Target, the YajA protein from Pseudomonadota: MKSKPTPEQVKAARIAAGLSLKEAADTFGYQLNSWQMKESAGKASRSLSIGEYEYLLLLANQHPEYKIVKK

Starting antibody Fv: VH: EVHLQQSGPELVKPGASVKMSCKTSGYDFLHNHIHWMKQSHGKSLEWIGGIVPKNDYITYNQKFKVRATLTVGRSSSTAYMDLRSLTSEDSAVYYCVRLSIVLFFAIDVWGAGTTVTVSS VL: DIVLTQSPGSLTVSLGQRATISCRASESLEENGYIYLHWYQQKPGQSPKLLIYRISNLAFGIPARFNGSGSGTDFALTINPVEADDVATYFCQQSMDLGSTFGGGTKLEIK

Co-folded model of the target and the binder:
Amino acid sequence: MKSKPTPEQVKAARIAAGLSLKEAADTFGYQLNSWQMKESAGKASRSLSIGEYEYLLLLANQHPEYKIVKK
Amino acid sequence: EVHLQQSGPELVKPGASVKMSCKTSGYDFLHNHIHWMKQSHGKSLEWIGGIVPKNDYITYNQKFKVRATLTVGRSSSTAYMDLRSLTSEDSAVYYCVRLSIVLFFAIDVWGAGTTVTVSS
Amino acid sequence: DIVLTQSPGSLTVSLGQRATISCRASESLEENGYIYLHWYQQKPGQSPKLLIYRISNLAFGIPARFNGSGSGTDFALTINPVEADDVATYFCQQSMDLGSTFGGGTKLEIK
């Protein structure tokens, strides 16, 4: 069963995808501050959803089953 | 098959520099965190630093930041570590490794290591 | 830095017995709700190999006689039953972020 990522996993995957904080926020439809909280190690942090993390892993070409390509 | 092929052993004098290589194959070099570890003879492992080849995002252990430089050759899928101002305490086996984000930053692939010997 | 202290430094057991290796962290690894403690096996003359990630999850191809446990500051690797192929040094590692620290290692020998 898949689970939500940790904040540290979100940060590492964003970096692996080559995205700045602003680029990641824009890509996923968040305000910059909201995205920063998803990477914040702390009890108040709010992680990405499972589906959002799957997409981030695809952008980072680290998804275990699938890859994406541009048309 | 995922493989990290490290350069051969180095014998150098105190004060010298060494640049070692880690040629990768069988996975997406550009998007994966690649890290370097030091293992002194008969001792534990120390983390030196890591690099993401796509954008040259680098993290260093503060202990090594002054003397170590991590780089990549993207077209050759090769990572490099340059270690400067060597002393006898730098005699060790140096590993390049792949860090797995989905396995919570565990190291899932290890190179065979590059032995560096610093002798007077 | 988080210090990981392994005990014992070396351990000699008979084939078929249980071996238990301890790893203690200088501060709780549960502070953020995430536990990033891993175990590695290094056979003589070889590079390390991942055994267990995040306390208790077996890495691919690792037999079930290896078991990881623990919480907070206290963690253990148990090998039961010990087989001849298990002669190695075992390391714990924590990685609360991209950086990491390792335990001092425990050398397992068979008498």

The site centres on a YajA helix bearing Glu8, Gln9, Ala12, Ala13 and Ile15, which the VH loops surround. VH also reaches a second target patch at Leu57 and Ala60 to Gln62, while VL meets target Thr6 and Pro7. Numbering runs sequentially along each chain, and antibody residues are marked VH or VL.

All structures and binding outcomes here are computed predictions, not measurements. Each variant is compared with the parent sequence, the best design up to that point.

## Variant 1

What does VH N55V + VL D97L do?

Prediction: The variant is predicted to bind more tightly and becomes the parent sequence. VL Asp97 only grazes target Glu8, whereas Leu97 packs against Lys11 and Ala12. VH Val55 trades asparagine's hydrogen bond to the target's Ile15 backbone for contact with Gly18. Added nonpolar contact and one less acid near Glu8 may both help, but their effects cannot be separated.

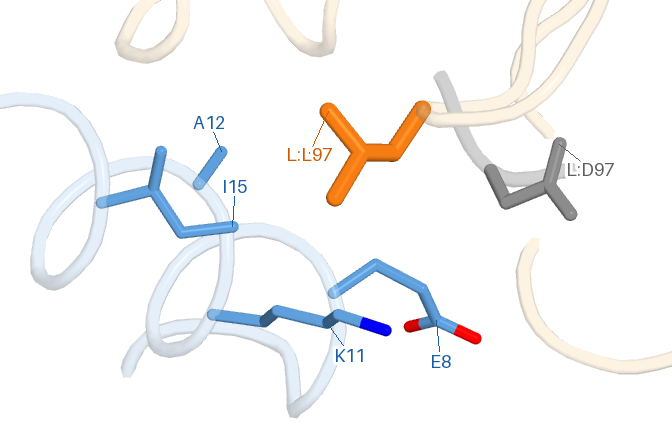
VL D97L, with the old side chain gray, the new one orange, and target Glu8, Lys11, Ala12 and Ile15 blue. These views use one predicted model apiece and draw its polar contacts as dashes; the text counts only contacts that most of the models share.

## Variant 2

How does VH H31M + I101W fare?

Prediction: This pair is predicted to be severely damaging. In the parent sequence, VH His31 touches target Ala60, and VH Ile101 fits among Gln9, Ala12, Ala13 and Gln62. Tryptophan may be too bulky there, though the variant yields no reliable pose to check.

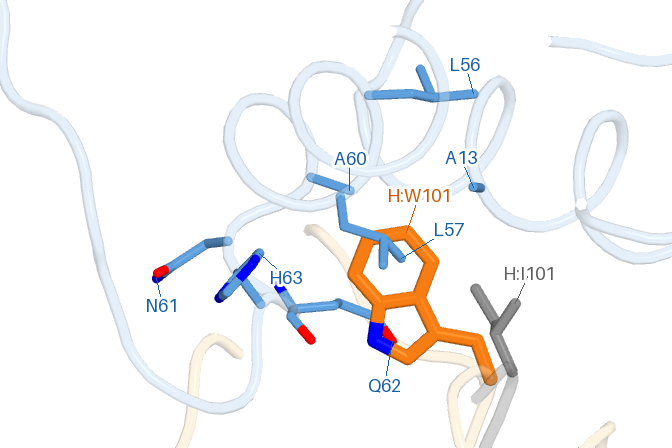
VH I101W laid onto the parent pose, near target Ala13, Leu57, Ala60 and Gln62.

## Variant 3

What follows from VH H33S + F105N?

Prediction: The variant is predicted to bind far more weakly, and its placement is uncertain. The original VH rings flank target Ala12, with His33 also reaching Ile15 and Phe105 reaching Glu8 and Gln9. Small polar replacements probably leave this surface poorly covered.

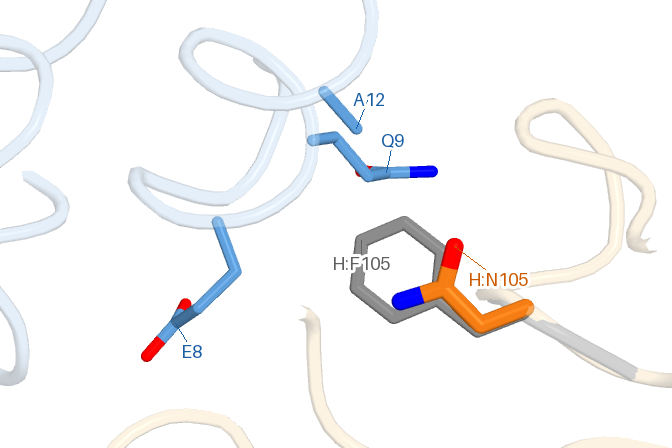
VH F105N laid onto the parent pose, beside target Glu8, Gln9 and Ala12.

## Variant 4

How does VH F105S + VL Y34F compare?

Prediction: It is predicted to bind more weakly. VH Ser105 hydrogen-bonds to target Glu8 but lacks the ring's broad packing. VL Phe34 touches target Ala41, giving up tyrosine's contacts with Thr6 and Pro7 and its hydrogen bond to the Ala44 backbone. Either loss could matter.

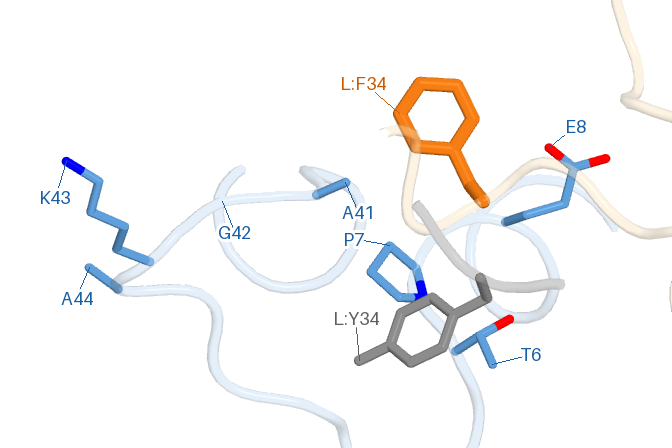
VL Y34F with target Thr6, Pro7, Ala41 and Ala44.

## Variant 5

What about VH F105T alone?

Prediction: The mutation is predicted to be damaging. VH Thr105 keeps no stable contact with YajA, suggesting that it is too short to replace phenylalanine across target Glu8, Gln9 and Ala12.

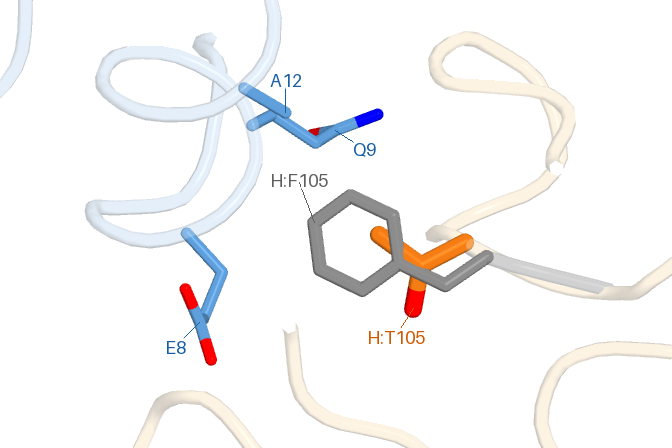
VH F105T beside target Glu8, Gln9 and Ala12.

## Variant 6

How does VH V52L affect binding?

Prediction: The antibody is predicted to bind more weakly. VH Leu52 keeps valine's contact with target Ile15 and adds Ala16, but VH His33 loses Ala12 and VH Val55 loses Gly18. The longer side chain may displace its neighbours.

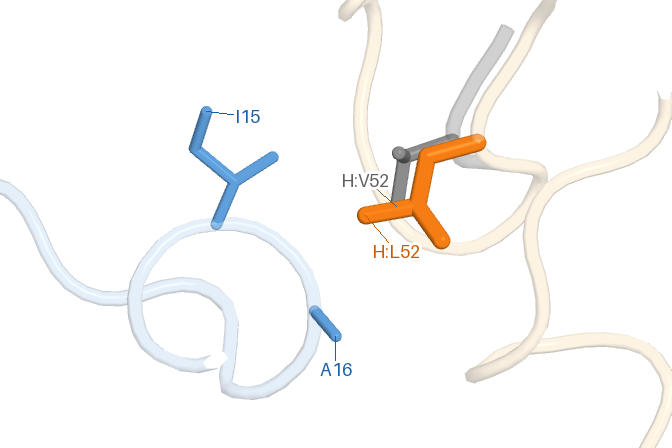
VH V52L with target Ile15 and Ala16.

## Variant 7

What happens with VH H31I + VL Y34A?

Prediction: Much weaker binding is predicted. VH Ile31 preserves the contacts with target Ala60 and Gln62, but VL Ala34 merely brushes Thr6 and loses Pro7 and Ala44. The pose shifts, and VH Asp28 stops packing against target Asn61. Removing the tyrosine is a plausible cause, though it is not isolated.

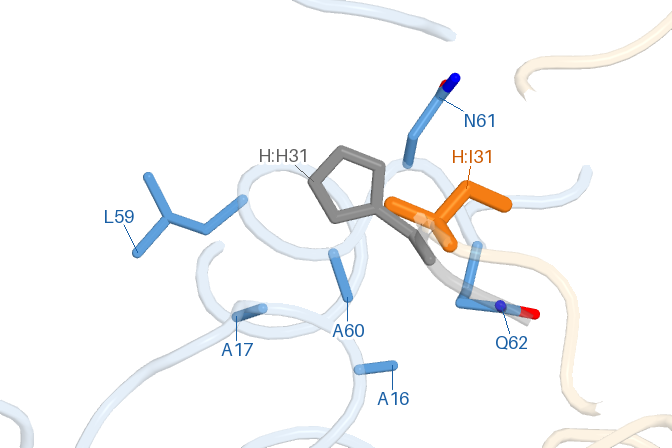
VH H31I near target Ala60, Asn61 and Gln62.

## Variant 8

What is the effect of VH F104P + VL N32D?

Prediction: Together they are predicted to be damaging. VH Pro104 touches target Gln9 as phenylalanine does, but VH Ile101 loses its packing there, perhaps because proline reshapes the loop. VL Asp32 adds only a glancing contact with target Ala44.

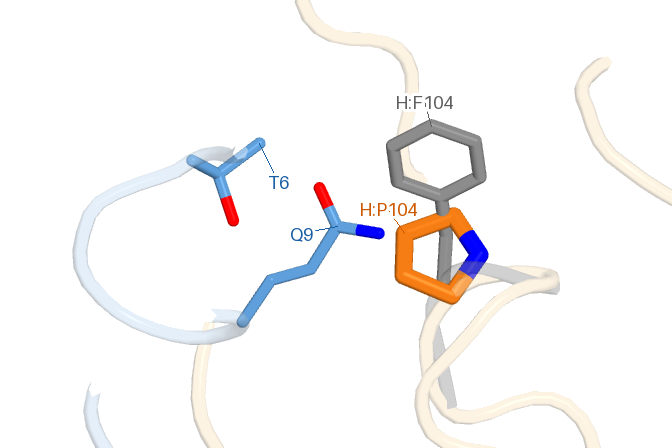
VH F104P with target Thr6 and Gln9.

## Variant 9

How does VH H33F fare?

Prediction: This mutation is predicted to be advantageous and joins the parent sequence. VH Phe33 gives up histidine's hydrogen bond to the target's Ala12 backbone while still resting on Ala12 and Ile15. A nonpolar ring probably suits these nonpolar side chains better. VL Leu97 also gains packing and a backbone hydrogen bond with target Glu8.

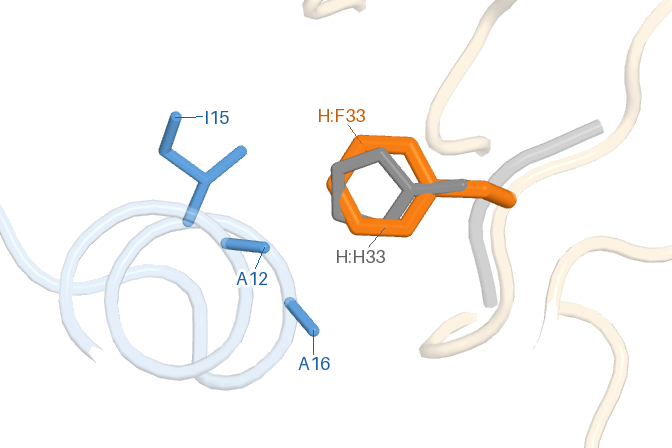
VH H33F beside target Ala12, Ile15 and Ala16.

## Variant 10

What does VH Y57M do?

Prediction: The variant is predicted to bind much more weakly. Both side chains touch target Ile15, so the local contact does not explain the drop. Losses elsewhere, including the hydrogen bond from VH Asn32 to target Gln62, suggest that the rigid ring supports the wider interface better than flexible methionine.

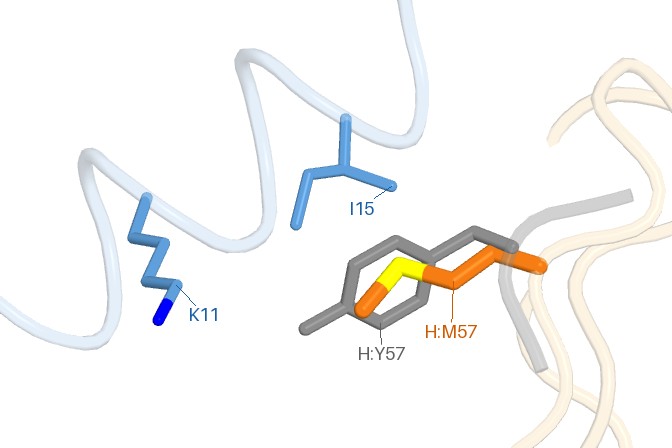
VH Y57M with target Lys11 and Ile15.

## Variant 11

What comes of VH V55H + F105H?

Prediction: The combination is predicted to be highly damaging. It replaces VH Val55, against target Gly18, and VH Phe105, on the helix, with more polar side chains. No dependable pose emerges, so the new contacts are unknown.

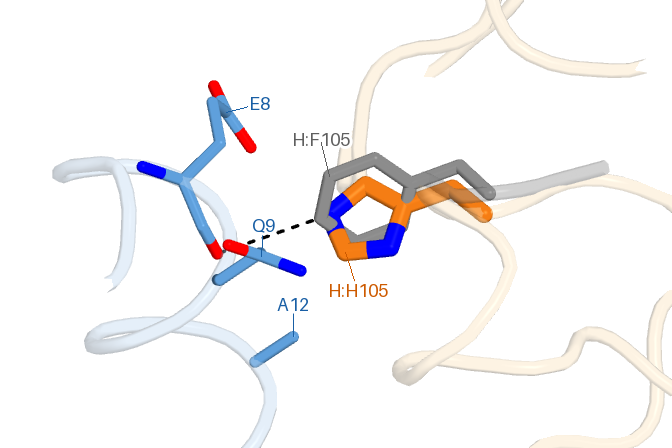
VH F105H, one of the pair, with target Glu8, Gln9 and Ala12.

## Variant 12

And VH F105H by itself?

Prediction: It too is predicted to bind far more weakly. VH His105 keeps target Glu8 but loses Gln9 and Ala12, and VL Tyr36 no longer packs against target Thr6. A ring alone seems insufficient, and phenylalanine's size and hydrophobicity probably matter.

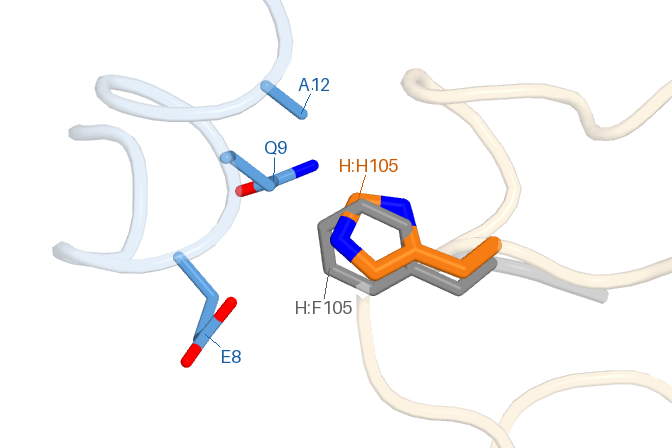
VH F105H with target Glu8, Gln9 and Ala12.

## Variant 13

How does VH F105W + VL Y34I compare?

Prediction: A large loss of binding is predicted, with no trustworthy pose. Tryptophan might overfill the place of VH Phe105, or isoleucine might miss the contacts VL Tyr34 makes with target Thr6, Pro7 and Ala41.

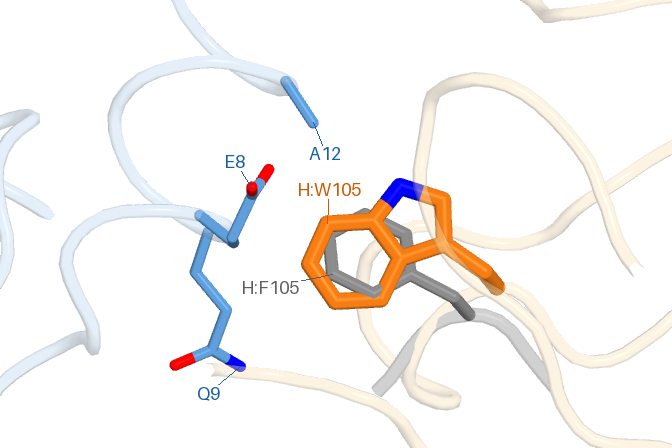
VH F105W near target Glu8, Gln9 and Ala12.

## Variant 14

What happens with VH F33Y + VL L97K?

Prediction: The pair is predicted to be tolerated, with binding about unchanged, and the parent sequence stays. VH Tyr33 adds a hydrogen bond to the target's Ala12 backbone but loses Ile15. VL Lys97 drops leucine's contacts with target Glu8, Lys11 and Ala12, while VL Asn32 gains Ala41. Gains and losses may cancel.

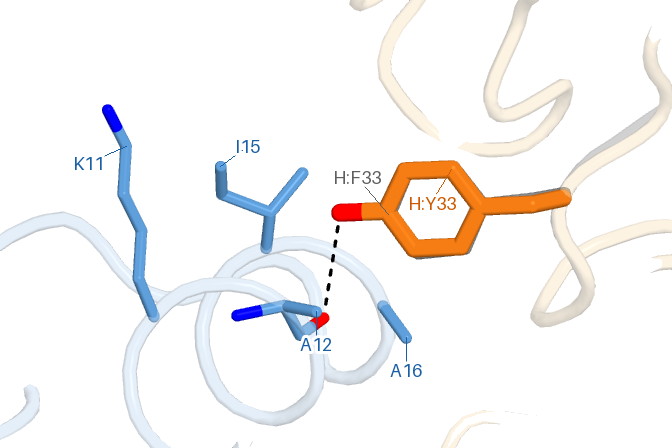
VH F33Y with target Lys11, Ala12, Ile15 and Ala16.

## Variant 15

What follows from VH D28Y + F33S?

Prediction: These mutations are predicted to be very damaging. VH Tyr28 touches target Asn61 and Lys67 but lacks aspartate's hydrogen bond to Asn61, and VH Ser33 loses the ring's hold on Ala12 and Ile15. New hydrogen bonds from VH His31 to target Ala16 and Asn61 apparently cannot compensate.

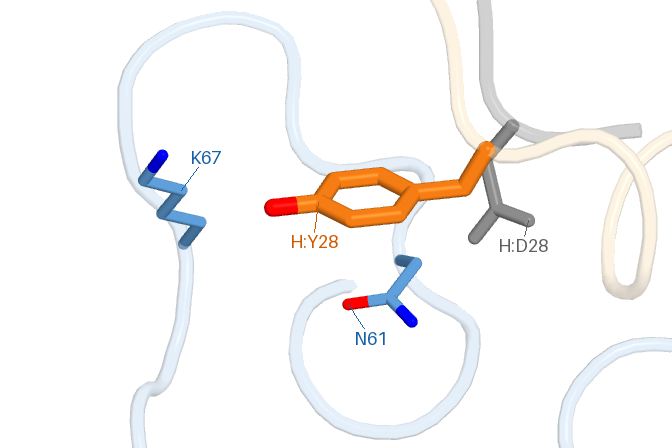
VH D28Y beside target Asn61 and Lys67.

## Variant 16

What does VL E31S + L98E do?

Prediction: The variant is predicted to bind more tightly and becomes the parent sequence. VL Leu98 hardly reaches target Glu8, whereas Glu98 forms a salt bridge with target Lys11. VL position 31 makes no lasting contact before or after, and VH Val52 loses target Ile15. The charge pair is the likeliest explanation, although neither mutation is tested alone.

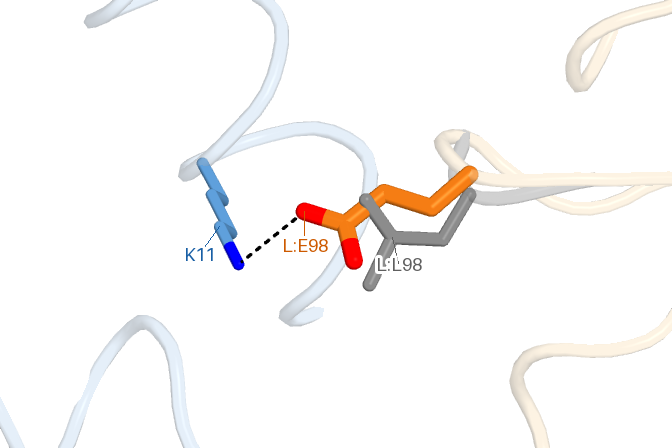
VL L98E with target Lys11.

The best design overall carries VH H33F + N55V and VL E31S + D97L + L98E, and is predicted to bind far more tightly than the starting antibody.

Final sequence: VH: EVHLQQSGPELVKPGASVKMSCKTSGYDFLHNFIHWMKQSHGKSLEWIGGIVPKVDYITYNQKFKVRATLTVGRSSSTAYMDLRSLTSEDSAVYYCVRLSIVLFFAIDVWGAGTTVTVSS VL: DIVLTQSPGSLTVSLGQRATISCRASESLESNGYIYLHWYQQKPGQSPKLLIYRISNLAFGIPARFNGSGSGTDFALTINPVEADDVATYFCQQSMLEGSTFGGGTKLEIK

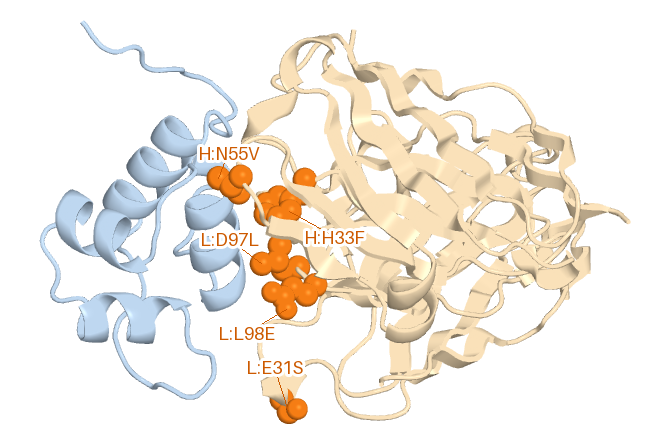
The final complex, with YajA pale blue, the antibody pale orange and the mutated side chains as orange spheres.

Against YajA, the predictions favor nonpolar cover of the target helix from Glu8 to Ile15: phenylalanine at VH 33 and 105, tyrosine at VH 57, and aliphatic side chains at VH 101 and VL 97. Around this core, the favored design has polar partners, with VH Asp28, His31 and Asn32 hydrogen-bonding to target Asn61 or Gln62, and VL Glu98 pairing with target Lys11.

They disfavor replacing VH Phe105 or Tyr57, or lengthening VH Val52 to leucine. On the less certain evidence of paired mutations, they also argue against serine at VH 33, tryptophan at VH 101, proline at VH 104 and the loss of VL Tyr34.